# Nanobody design against archaeal SRP54

The target comes from the archaeal signal recognition particle 54 kDa protein, which helps direct newly made proteins to the membrane.

Target sequence: MVKDDQLEQQEERMERWRYVIQSMTKEEKADPDIINASRVKRIARGSGWPEHEVKELLKAYKNSKTMMKASKGRQLQGMLRKMGL

The site is largely helical and combines methionine-rich hydrophobic surface with charged side chains.

Starting nanobody: QVQLQESGGGLVQAGGSLRLSCAASGSISIGGLSGWYRQAPGKEREFVAAITYRGDTAYADSVKGRFTISRDNAKNTVYLQMNSLKPEDTAVYYCAVLTLRPPPDLYWGQGTQVTVSS

Residues are numbered sequentially along each chain, not by an antibody scheme. All structures and binding outcomes here are computed predictions, not measurements.

Step 1. The replacement is P104G in CDR3, where the proline rests against target E56 and A60. The variant ranks far higher and becomes the working design. The G104 backbone hydrogen-bonds to target N63, and neighbouring binder P103 now meets target R13 and E56. Glycine probably lets the loop settle in a way that the rigid proline ring hinders.

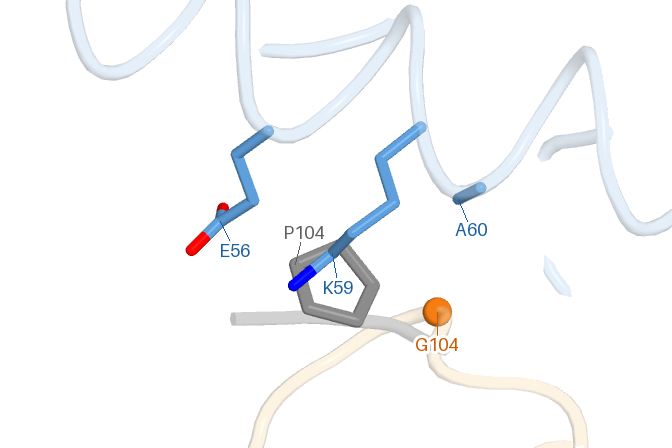
P104G beside target E56, K59 and A60, with the old side chain gray, the new one orange and target residues blue. Here and below, any dashes link polar atoms that lie close in one sampled model; a bond that most other predictions lack is treated as absent in the text.

Step 2. Y53E in CDR2 is paired with the reversal G104P. The tyrosine lies against target L7, Q10 and M83, and the glycine bonds to target N63. The pair comes out far behind in the prediction. E53 only grazes target Q10, while P104 contacts target E56, K59 and A60 without the N63 bond. Lost aromatic packing and a stiffer loop may both contribute.

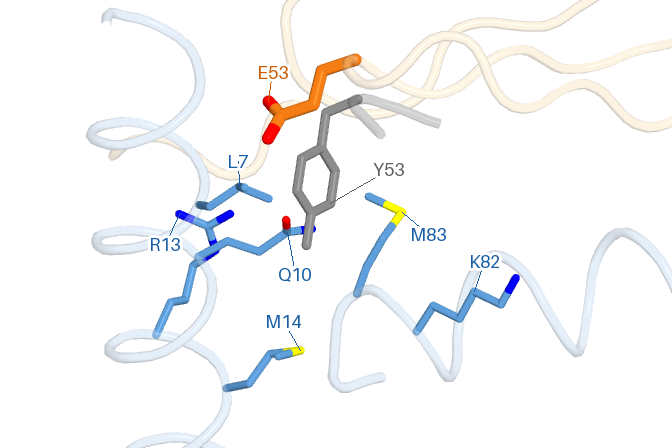
Y53E with target L7, Q10, M14 and M83.

Step 3. G104S and L106F alter CDR3, where the glycine bonds to target N63 and the leucine covers target N63, T66 and M67. By the model, this variant is far less likely to bind. No reliable pose emerges, so contacts cannot explain the drop or assign it to either replacement.

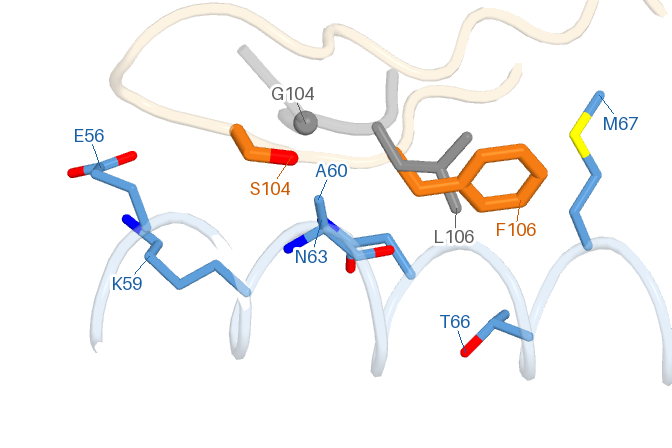
G104S and L106F with target E56, K59, A60, N63, T66 and M67.

Step 4. Y53H alone changes the CDR2 ring that touches target L7, Q10 and M83. It ranks lower. Histidine holds no consistent contact, suggesting that this partly nonpolar patch prefers the larger, more hydrophobic tyrosine.

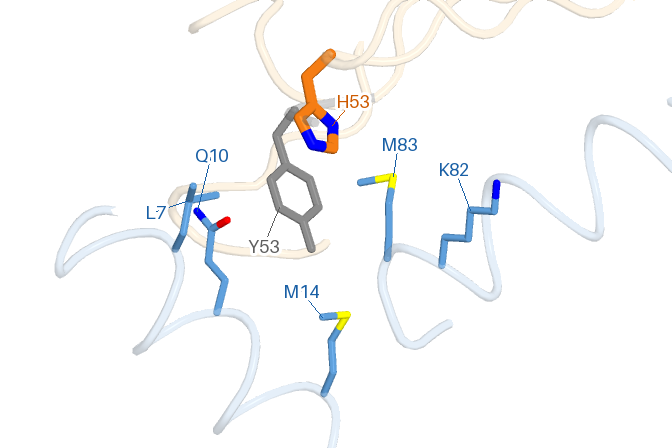
Y53H near target L7, Q10, M14 and M83.

Step 5. P103K replaces a CDR3 proline that leans on target R13 and E56 and makes a backbone hydrogen bond to target K59. The prediction puts it behind the working design. Lysine finds no stable partner, perhaps because a flexible, positive side chain sits poorly near target R13 and K59.

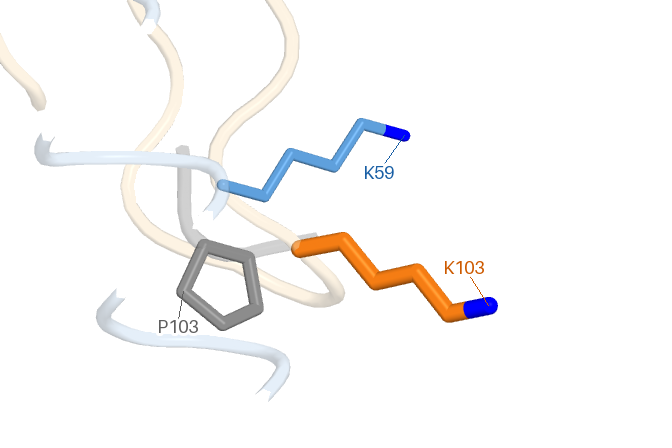
P103K near target K59, with the old binder laid onto the new pose.

Step 6. T52S in CDR2 comes with R101S in CDR3. The threonine touches target M79 and the arginine target Q6. Together they rank higher, and both enter the working design. S52 only brushes target M79, and S101 has no lasting contact, so the contacts do not explain the gain. Removing a positive charge near target R13 might help, but neither replacement is tested alone.

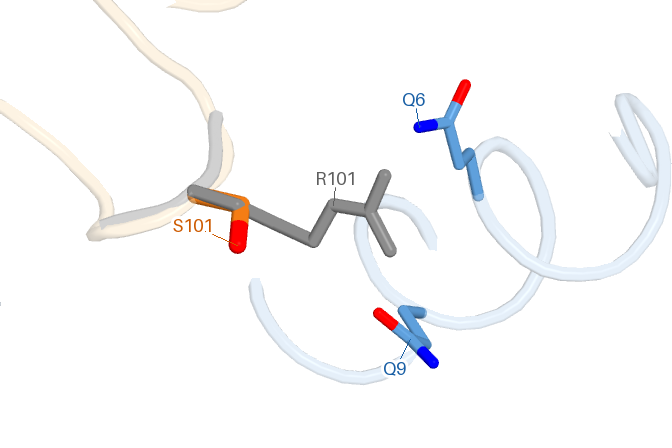
R101S with target Q6 and Q9.

Step 7. A58V changes a CDR2 alanine lying against target Q75, and P103G changes the CDR3 proline beside target R13, E56 and K59. The model finds this variant less likely to bind. V58 adds contact with target M79, while G103 keeps the backbone bond to target K59 but gives up the packing. As in step 5, losing the proline ring is a plausible cost, though valine may share the blame.

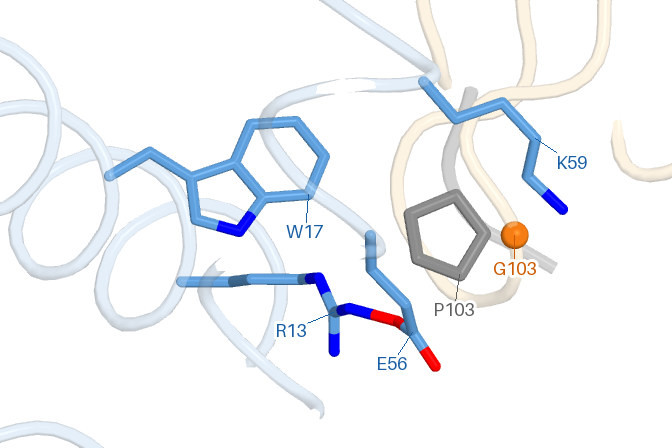
P103G among target R13, W17, E56 and K59.

Step 8. P103S and G104P move the proline one place along CDR3, replacing residues that contact target R13, E56, K59 and N63. The result ranks lower. S103 hydrogen-bonds to target E56 and K59, and P104 reaches target W17 while keeping the N63 bond, but binder R54 loses its salt bridge to target E11. The N63 bond alone appears insufficient, and proline placement may affect how the whole binder sits.

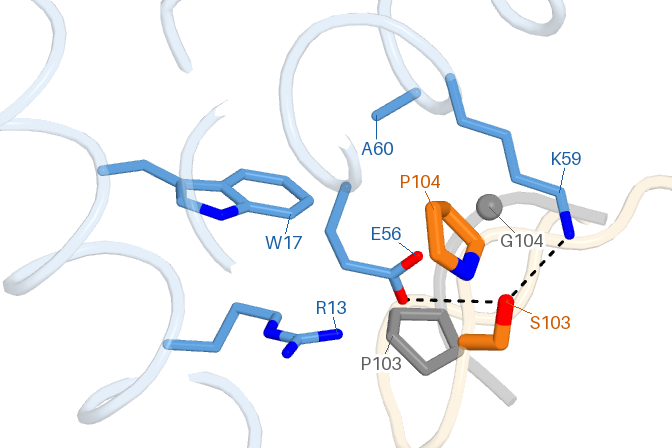
P103S and G104P with target R13, W17, E56, K59 and A60.

Step 9. Y59A in CDR2 accompanies G104Y in CDR3. The old residues make backbone hydrogen bonds to target Q75 and N63, respectively. This pair comes out ahead in the prediction, and both join the working design. Y104 keeps the N63 bond, hydrogen-bonds to target R13 and fits against target R13, W17, E56, K59 and A60. A59 scarcely reaches target Q75. Binder framework R45 gains bonds to target K69 and S71, while binder L33 leaves target L80 and M83. The new tyrosine likely fills space that glycine left empty, although its effect is not isolated.

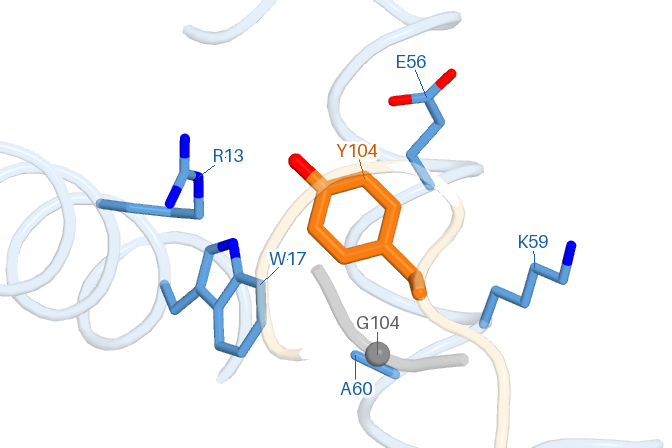
G104Y among target R13, W17, E56, K59 and A60.

Step 10. A59T replaces the CDR2 alanine at the edge of target Q75. The ranking is essentially unchanged, and alanine stays. Threonine makes the same marginal contact, so this side chain seems to contribute little.

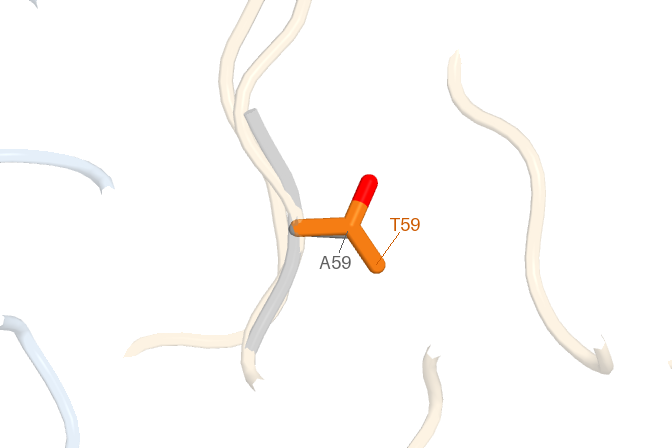
A59T, with no target residue close enough to draw.

Step 11. S101I changes a CDR3 serine that now skims target Q10 and R13. Binding is less likely, by the model. Isoleucine merely grazes target Q10, so it probably adds hydrophobic bulk with nowhere to bury it.

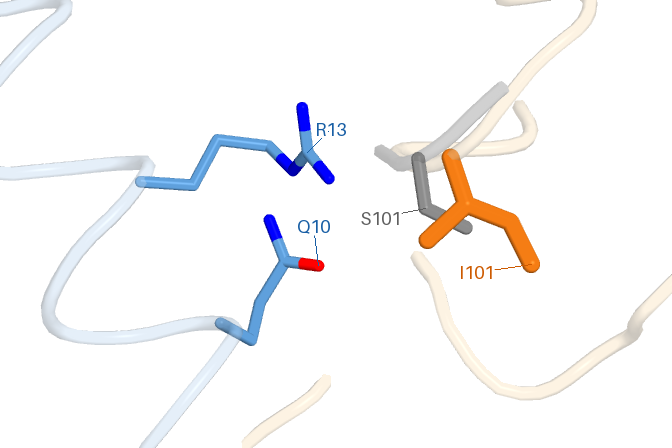
S101I beside target Q10 and R13.

Step 12. S52D in CDR2 is combined with Y104A in CDR3. The serine now rests on target M79 and M83, and the tyrosine spans target R13, W17, E56, K59 and A60. The variant ranks far lower. A104 retains target A60 and backbone bonding but no longer reaches R13 or W17, while D52 holds a charge against the methionines. Either the vacated space or the mismatched charge could be costly.

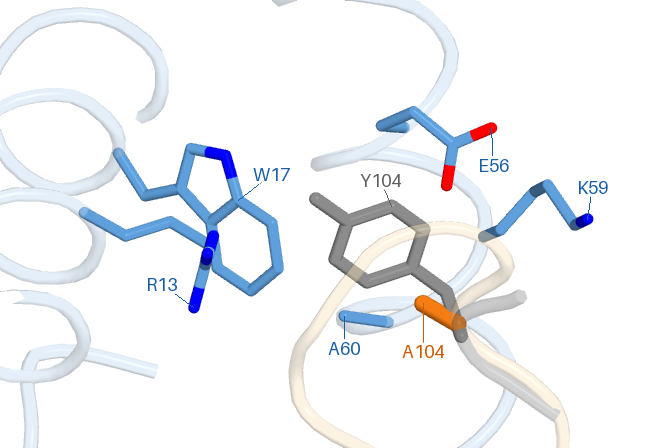
Y104A with target R13, W17, E56, K59 and A60.

Step 13. Y53S and Y104T replace tyrosines in CDR2 and CDR3. Y53 now covers target L7, Q10, M14 and M83 and hydrogen-bonds to target E11, and Y104 occupies the patch around target W17. In the prediction, the pair falls far behind. S53 makes only glancing contacts, and T104 engages target E56 and K59 but misses R13 and W17. Small hydroxyl side chains apparently cannot replace both rings at once.

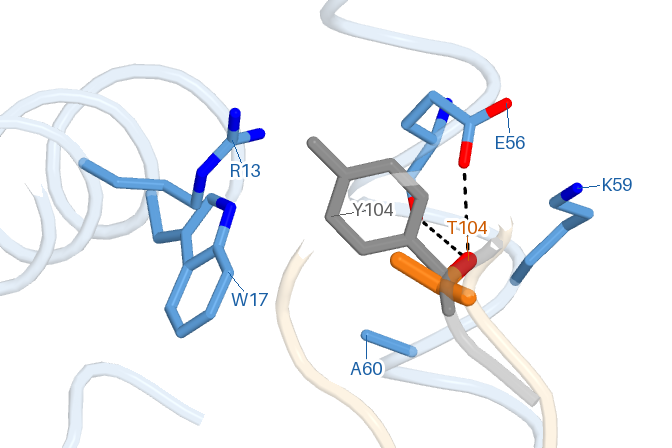
Y104T beside target R13, W17, E56, K59 and A60.

Step 14. A59Q changes the CDR2 residue bordering target Q75, and Y104Q the CDR3 ring against target R13 and W17. The model rates this design far less likely to bind. Q59 remains peripheral. Q104 hydrogen-bonds to target K59, A60 and N63 but loses R13 and W17. As in steps 12 and 13, binder R45 also loses bonds to target K69 and S71. Given the tolerance at position 59 in step 10, the missing ring is the likelier cause.

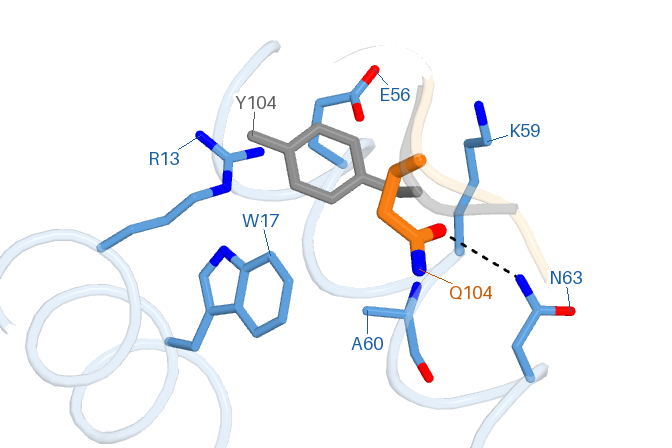
Y104Q with target R13, W17, E56, K59, A60 and N63.

Step 15. L100V and D105W both lie in CDR3. The leucine touches target W17 and bonds through its backbone to target Q10 and R13, and the aspartate forms a salt bridge with target K59. The design ranks far lower. Its pose is too uncertain to read contacts from, so shortened hydrophobic reach, lost charge pairing and tryptophan's bulk remain guesses.

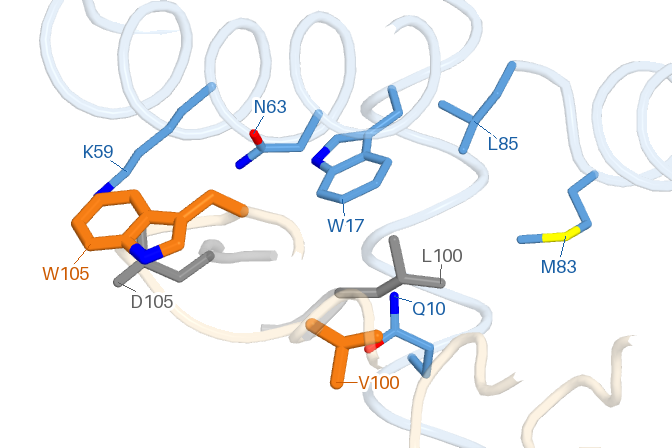
L100V and D105W laid onto the earlier design's pose, near target Q10, W17, K59 and N63.

Step 16. L98A and L100D replace CDR3 leucines, the first against target N63, S64 and M67, the second against target W17. They come out far behind in the prediction. A98 hardly reaches its former partners, and D100 trades W17 packing for a salt bridge with target R13. The new charge pair seems unable to repay the lost hydrophobic contact.

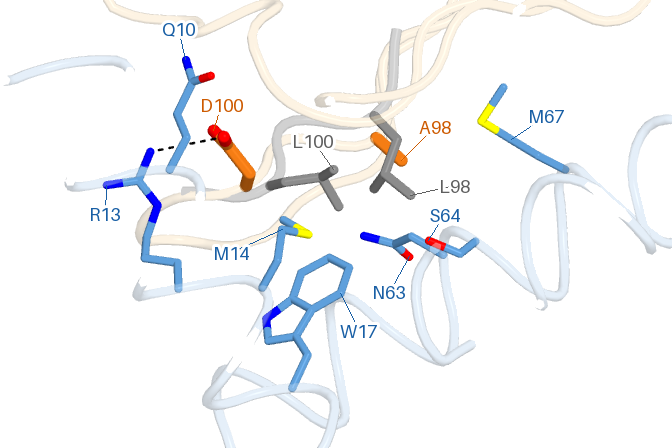
L98A and L100D with target R13, W17, N63, S64 and M67.

The best design is the working design from step 9, which ranks far higher than the start and carries T52S, Y59A, R101S and P104Y.

Final sequence: QVQLQESGGGLVQAGGSLRLSCAASGSISIGGLSGWYRQAPGKEREFVAAISYRGDTAAADSVKGRFTISRDNAKNTVYLQMNSLKPEDTAVYYCAVLTLSPPYDLYWGQGTQVTVSS

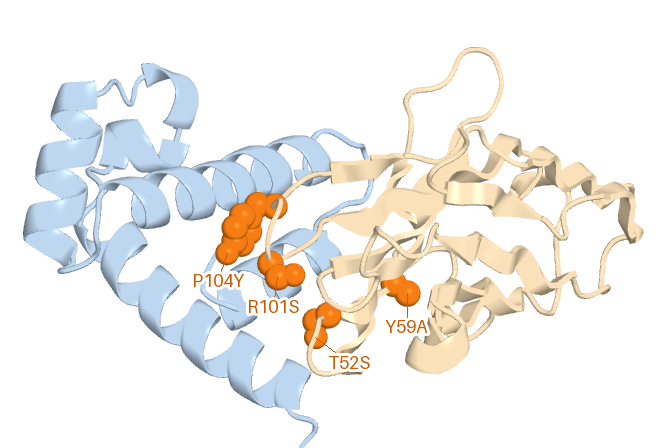
The final complex, with the target pale blue, the binder pale orange and side chains that differ from the start as orange spheres.

The predictions favor a binder whose CDR3 fills the surface around target W17. They prefer tyrosine at binder 104, offering a ring for packing and a hydrogen bond to target R13, with proline at 103. Binder L100 covers target W17, L98 and L106 cover target M67, and D105 pairs with target K59. Support for Y104, these leucines and D105 comes only from paired replacements.

In CDR2, the predictions favor tyrosine at 53, beside the R54 salt bridge to target E11, and a small neutral residue at 52 against target M79 and M83. Framework Y37, R45 and F47, never varied, hold the target stretch from M67 to L76. Serine suits binder 101, and either alanine or threonine serves at 59. The model's results argue against proline at 104, lysine at 103, isoleucine at 101, and exchanging well-packed aromatic or leucine side chains for smaller or charged ones, even when new polar bonds appear.